Editing a minibinder against a Dyadobacter LuxR-family regulator

The target was a two-component transcriptional regulator of the LuxR family from Dyadobacter, possibly a single domain of it.

Target sequence: MTELSGADARAIIIVDTYPVSRQGLAALLTAEFPQWSIAQAKTVNELTGSEPGLSSGLFILVINSDFEEEEYNPVTELRNTYPNAHIILYGEELRAEAAIDYLKNGVKGYISKHKDLTELVSCVLTVNAGGTYLSDDHLKSLFRYLIENYKTSRKQDLLTPRQREVAKLLVQGLTTSGIAEHTGLHISTISTFKAAIFAKLGIDNVVKLKQLLADEDNV

Starting binder sequence: MRDRDETLFDLIFFYRALTAYVDREAARARSSGGDRPRSRRRVRRLRRWARELGRQIEEALRARR

In silico complex, binder last:
Amino acid sequence: MTELSGADARAIIIVDTYPVSRQGLAALLTAEFPQWSIAQAKTVNELTGSEPGLSSGLFILVINSDFEEEEYNPVTELRNTYPNAHIILYGEELRAEAAIDYLKNGVKGYISKHKDLTELVSCVLTVNAGGTYLSDDHLKSLFRYLIENYKTSRKQDLLTPRQREVAKLLVQGLTTSGIAEHTGLHISTISTFKAAIFAKLGIDNVVKLKQLLADEDNV
Amino acid sequence: MRDRDETLFDLIFFYRALTAYVDREAARARSSGGDRPRSRRRVRRLRRWARELGRQIEEALRARR
């Protein structure tokens, strides 16, 4: 058993498609962690699976504006190739759905590059010790998203299944008589359902209904 | 597509992650040898967010009855 594999499994691997950013980050981390190895890669695919520091290494995946455009999932690739690796997402804010999925799949650091270096160093130390580190900006954005998404999901749960069916047909542009034919309900009943739907959702026209359902249901 | 159960699981996941994070940050603030007002304010803010998230989770659980 080597001392490097147990006590010194402190290899930092910076994955960043932008070479100046990657080299600058590597220089800063080398100065902060002079006893650790600092490696660079443009993509996870450039890494070999045989390098001794990678199996328990600390990967800093730098998020830039095109990080989410690819079909390639570097977090999944790292988890499959290096299951004991620590993963930090560093940089631009991800879409909340993607960030949630990454964090649920074992990412331990999610920080903004707009903070000074001391926060990145704190993140590295925290994650290396087995903890989780989230920058305030990213955490606040995720928190707002989760609360708002939960509130919107609750609004739609106020509708009965039949009311939800009528609401969807209203948004599709069916006439009251078309909805009655589709649902088997009397036309007067459709008008009553429309009023109840609007009251439950706190809206007063179909345009607002369309906006509310499109924001939730268009994916 | 998002449903109510997935949203609730996300809330619970982040509540657990946030509370564990706050406890660690509070412990680090105490053990760093210096008392930093910025660190204490950050920990208090994070605790407030954790309490709000916990409240949303309790409300969601009551609504399921």

All structures and binding outcomes described here were predicted by computer, and none was measured.

In step 1, the binder edit L11->E, in the first helix, was computed to be unfavorable. Neither the starting design nor the variant could be placed reliably on the target, so no particular contact explained the result. Glutamate puts a charge where leucine offered a hydrophobic surface, which would be costly if the position had to be buried. The starting design remained the parent, the design on which the next edit was made.

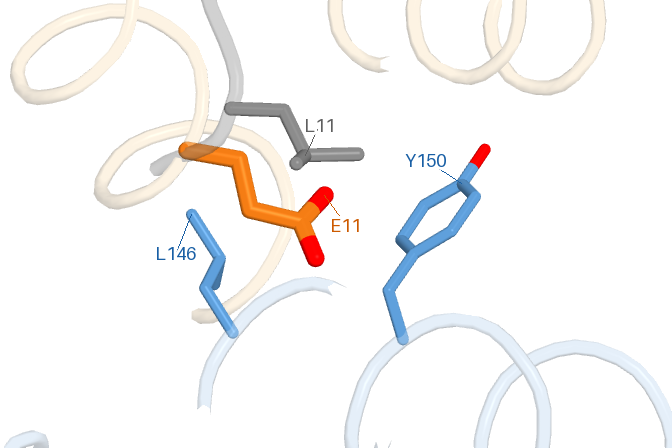
The binder edit L11->E with target L146 and Y150, showing the old side chain in gray, the new one in orange and the target's residues in blue. Each close-up shows one of several predicted models, with close polar atoms joined by dashes; some don't hold up in repeat predictions, and the text doesn't count them.

Step 2 tried R2->Y in the loop at the binder's N terminus, and predicted binding was essentially unchanged. Trading a positive charge for an aromatic ring left the binding mode as uncertain as before, and R2 stayed.

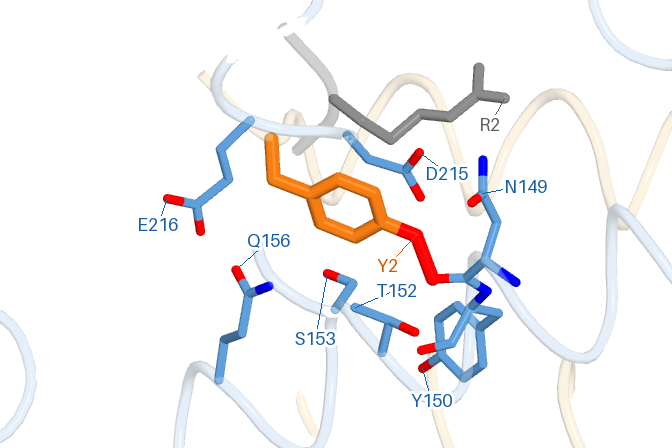
The binder edit R2->Y with target residues including N149, Y150, T152 and S153.

In step 3, F13->Q made the binder less likely to bind, by the model. There was again no dependable structure of either complex. The edit replaced a large nonpolar ring on the first helix with a polar amide, so lost hydrophobic surface was a plausible cause, but only a guess. F13 was retained.

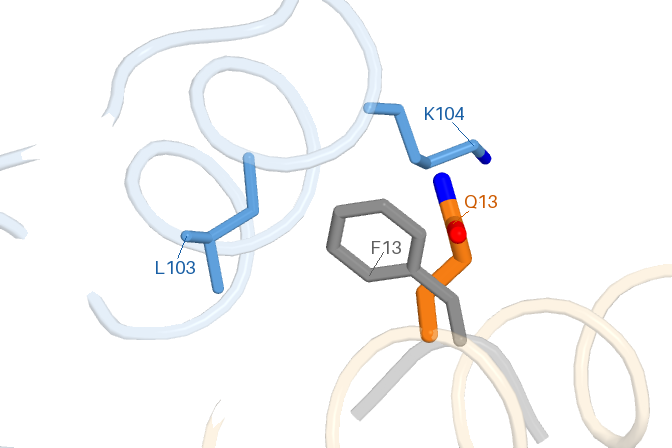
The binder edit F13->Q with target L103 and K104.

Step 4, Y21->F, was computed to be about neutral. This edit to the first helix removed only the tyrosine hydroxyl. With the binder's position unresolved in both versions, it said little about what the target preferred there, and the parent stood.

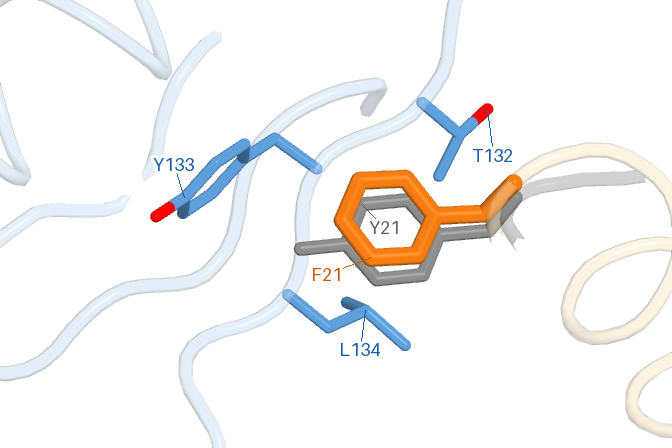
The binder edit Y21->F with target T132, Y133 and L134.

Step 5 tested L11->F, which was expected to reduce affinity. No trustworthy contacts were available to explain it. Since a charged residue and a larger hydrophobic one had now both fared worse than leucine, the position seemed to depend on size and shape as well as on being nonpolar. L11 was kept.

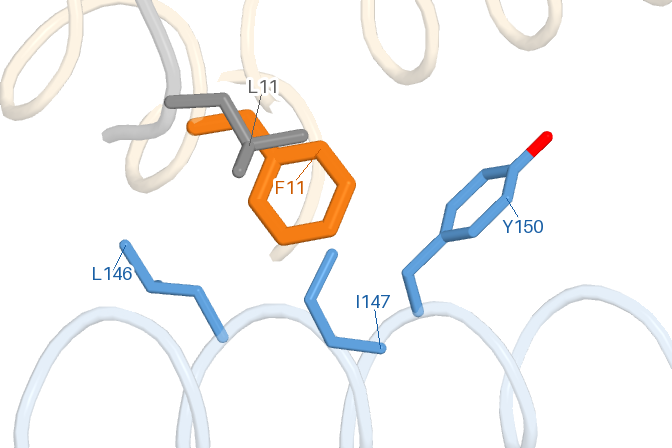
The binder edit L11->F with target L146, I147 and Y150.

In step 6, R24->Q was predicted to stabilize the complex greatly. For the first time the binder settled into a well-defined position, with Q24, on its first helix, hydrogen bonded to the backbone of T132 in a target loop. A glutamine amide is well suited to pairing with exposed backbone. Arginine can donate hydrogen bonds too, but it may have been too long for this spot, or its charge may have been unwelcome. The variant became the parent.

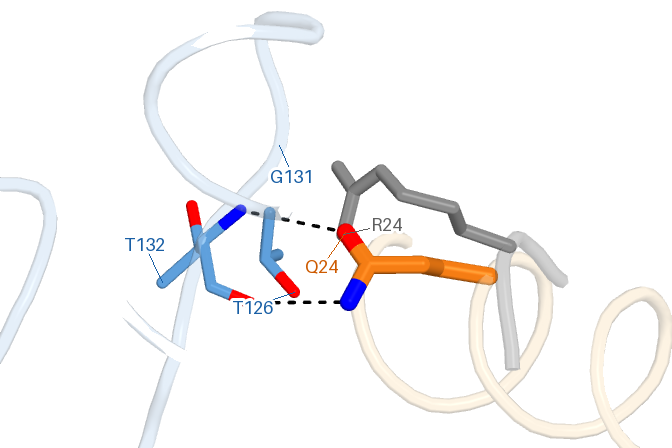
The binder edit R24->Q with target T126, G131 and T132.

Step 7 made the edit Q24->V, and the model judged the result far less likely to bind. The hydrogen bond to target T132 was gone, and the whole docking arrangement became uncertain again. Valine is short and has no polar side-chain group to offer the backbone. Simply being rid of arginine was therefore not enough, and the benefit appeared to come from glutamine's own reach and chemistry. Q24 stayed.

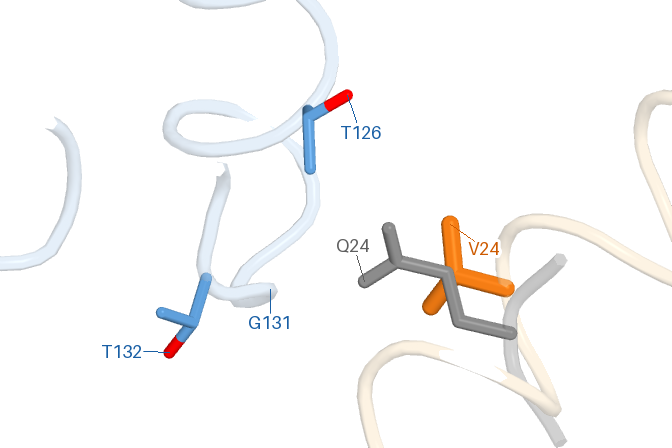
The binder edit Q24->V with target T126, G131 and T132.

In step 8, W49->Q, in the binder's second helix, was computed to be strongly unfavorable. In the parent, the tryptophan lay against L139, K140 and F143 on a target helix, whereas the variant had no clear placement. A broad indole ring can cover both hydrophobic side chains and the nonpolar stem of a lysine. Glutamine probably supplied too little of that surface, and the edit was dropped.

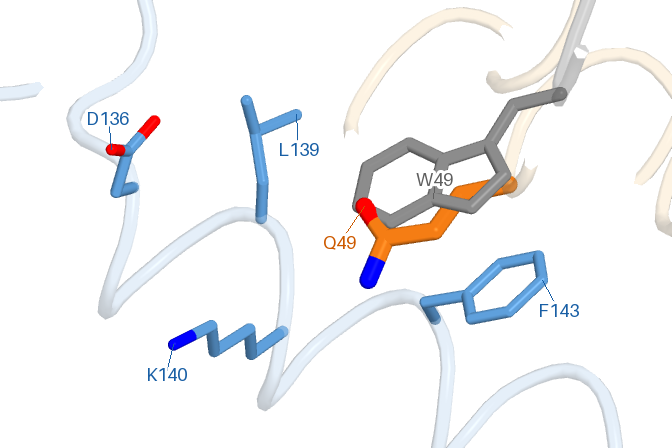
The binder edit W49->Q with target D136, L139, K140 and F143.

Step 9 introduced R4->N at the start of the first helix and was expected to enhance affinity. R4 had rested against target Y150, R154 and D157, forming a salt bridge with D157. N4 gave up the salt bridge but still touched those residues, and it added contact with target S153, including a hydrogen bond from its own backbone. The shorter side chain may have let the end of the helix sit more snugly, and it also removed a positive charge from beside target R154. An exposed salt bridge can be worth less than a close fit. This design, carrying N4 and Q24, became the parent.

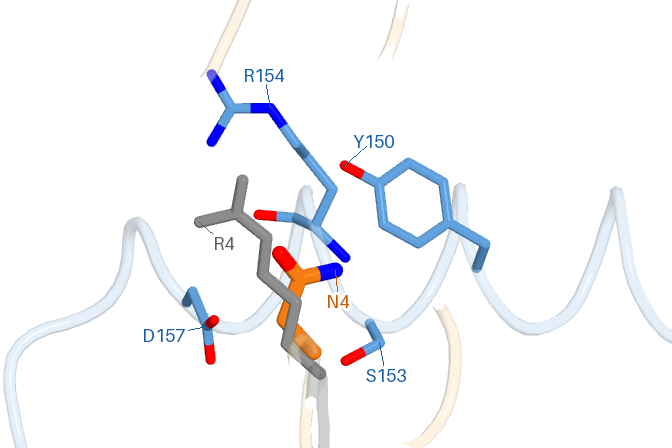
The binder edit R4->N with target Y150, S153, R154 and D157.

Step 10, D3->G, made no appreciable difference to predicted affinity. Aspartate and glycine in this binder loop both only grazed target S153, which suggested that the side chain contributed little. The neighboring binder residue N4 picked up a further hydrogen bond to S153 without any net benefit, and D3 was kept.

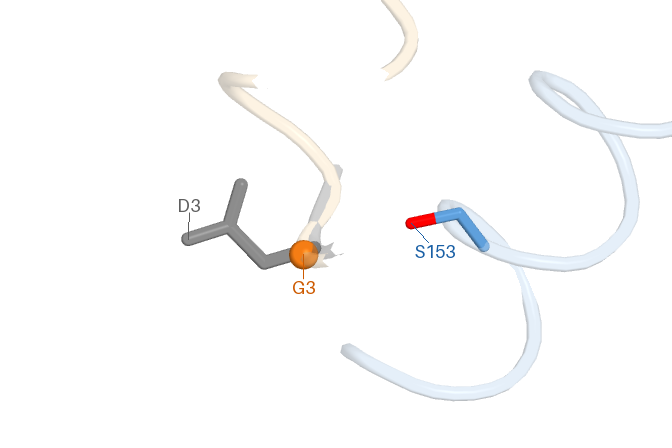
The binder edit D3->G with target S153.

Step 11 applied R2->Y to the current parent, where it was predicted to destabilize the complex. R2 had formed a salt bridge with target D101 and touched V219, although it also lay near the like charge of K104. Y2 found no lasting contact. Binder Y21 gained contact with target Y133, but binder N4 came away from Y150 and R154, and binder T7 from N149. The arginine thus seemed to help tether this end of the binder. The same edit had been neutral in step 2, perhaps because there was then no settled interface to disturb. R2 remained.

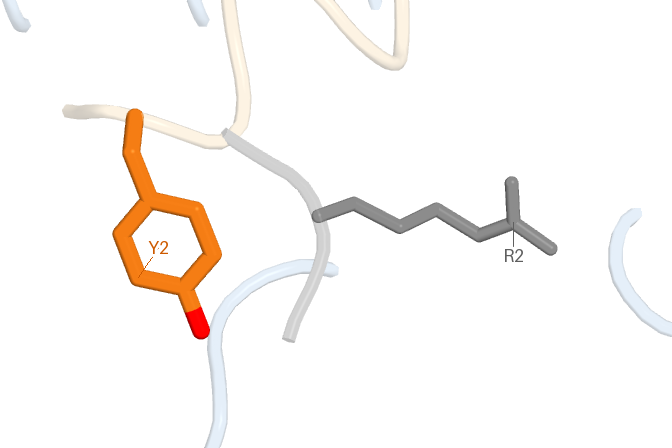
The binder edit R2->Y, with the old binder laid onto the new pose and no target residue near enough to be drawn.

In step 12, A60->W, late in the second helix, was expected to reduce affinity sharply. The alanine had sat against target Y150, and the tryptophan extended to S153 and R154 as well. New hydrogen bonds appeared from binder N4 to target D157 and the backbone of S153, and from the backbone of binder Q56 to target Y150. However, N4 lost its packing against Y150 and R154, along with its own backbone's bond to S153. The bulky ring probably intruded on the surface that N4 had been using, and the new contacts did not make up for it. The edit was discarded.

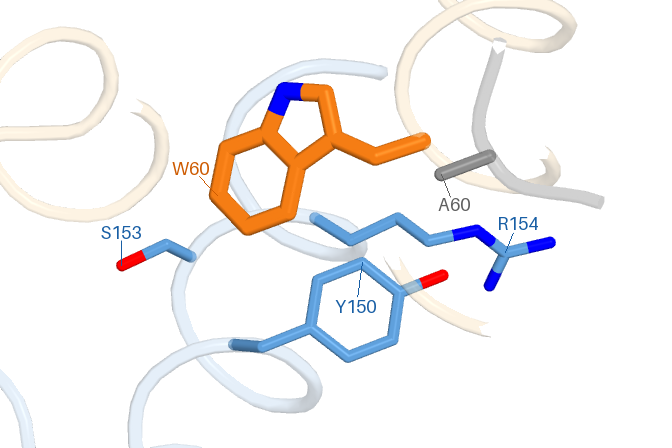
The binder edit A60->W with target Y150, S153 and R154.

Step 13 tried W49->H, which left the binder much less likely to bind, by the model. The tryptophan's contacts with target L139 and K140 gave way to a complex that could not be modelled with confidence. Histidine is aromatic, but it is smaller and more polar than tryptophan. Taken with the glutamine result, this pointed to a need for a large nonpolar face, and W49 was retained.

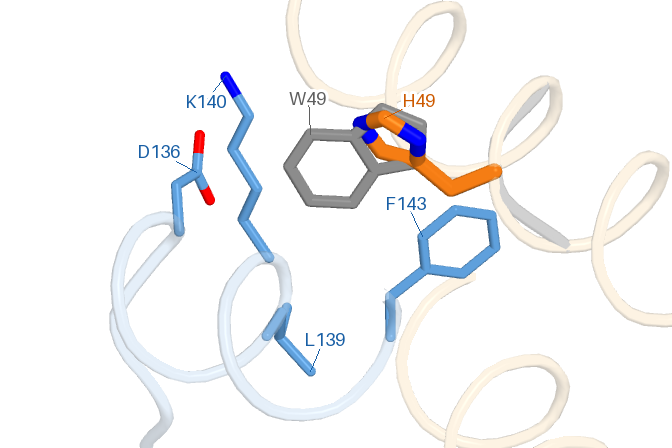
The binder edit W49->H with target D136, L139, K140 and F143, the variant being laid onto the earlier design's pose.

In step 14, L8->H on the first helix was computed to be highly unfavorable. Leucine had fitted against the ring of target Y150, which histidine merely brushed. Binder N4 again lost its packing on Y150 and R154 and its backbone hydrogen bond to S153. The leucine apparently helped seat this whole stretch of helix in a way that a flat, polar ring could not. The parent was unchanged.

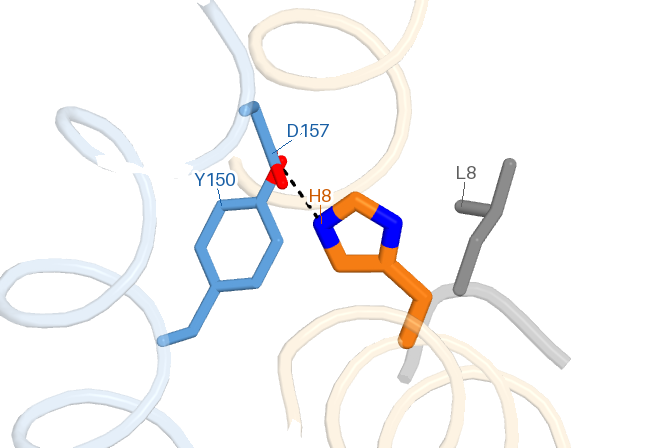
The binder edit L8->H with target Y150 and D157.

Step 15, R28->K, left the predicted stability of the complex about the same. Arginine, toward the far end of the first helix, had hardly reached target T126, while lysine made a hydrogen bond to it. A bond from a flexible side chain at the edge of an interface often gains little over a bond to water, which may have been the case here. R28 stayed.

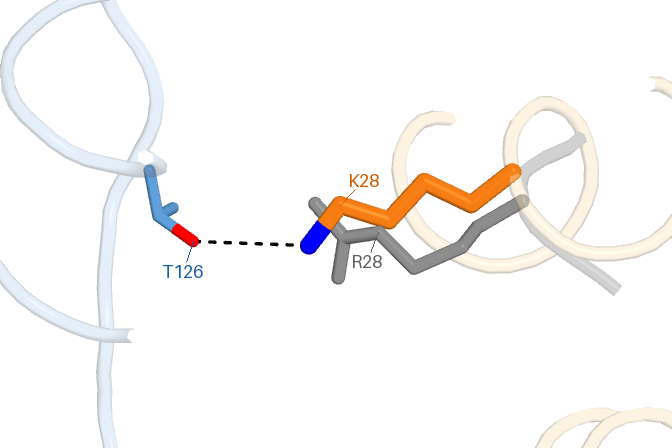
The binder edit R28->K with target T126.

In step 16, Y21->L was predicted to stabilize the complex. Tyrosine had nestled against target T132, L134 and L139 and made a hydrogen bond to the backbone of L134. Leucine kept the same neighbors without that bond, so its compact aliphatic shape may simply have fitted this largely nonpolar patch better. The neutral result for phenylalanine in step 4 was consistent with the hydroxyl being dispensable, although it came from a poorly defined complex. L21 was accepted.

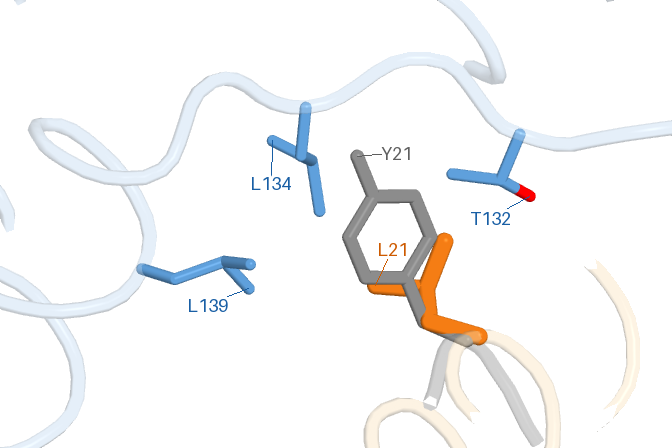
The binder edit Y21->L with target T132, L134 and L139.

That variant was the best design overall. It combined R4->N, Y21->L and R24->Q, had a confidently predicted interface, and was far more likely to bind than the starting design, by the model.

Final binder sequence: MRDNDETLFDLIFFYRALTALVDQEAARARSSGGDRPRSRRRVRRLRRWARELGRQIEEALRARR

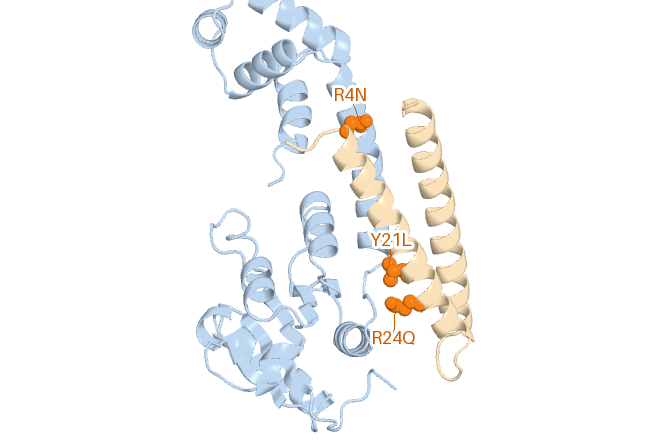
The whole final complex, with the target in pale blue, the binder in pale orange and the side chains that differ from the start as orange spheres.

For this target, the predictions favor a binder that covers the nonpolar helical surface running from L139 to Y150. In the final model, binder L11 lay against target L146, I147 and Y150, L8 and A60 against Y150, and W49 against D136, L139 and K140. The favored side chains are leucine at binder positions 8 and 11, something small at 60 and a large hydrophobic ring at 49. Position 21 favors leucine against target T132, L134 and L139, and position 13 phenylalanine against L103 and K104. Binder F14 and L53 also covered the hydrophobic surface around target F143, but were never varied.

Toward the ends of the interface, the predictions favor neutral amides of suitable length: glutamine at binder position 24 for the backbone of target T132, and asparagine at 4 for Y150 and S153. They also favor keeping arginine at 2, opposite target D101. Further salt bridges joined binder D10 to target K104 and binder R42 and R45 to target D136, though these went untested, while the edits at positions 3 and 28 mattered little. The changes to avoid, by the model, are polar replacements at 8, 11, 13 and 49, extra bulk at 11 and 60, arginine or valine at 24, and anything that pulls N4 away from target Y150 and R154.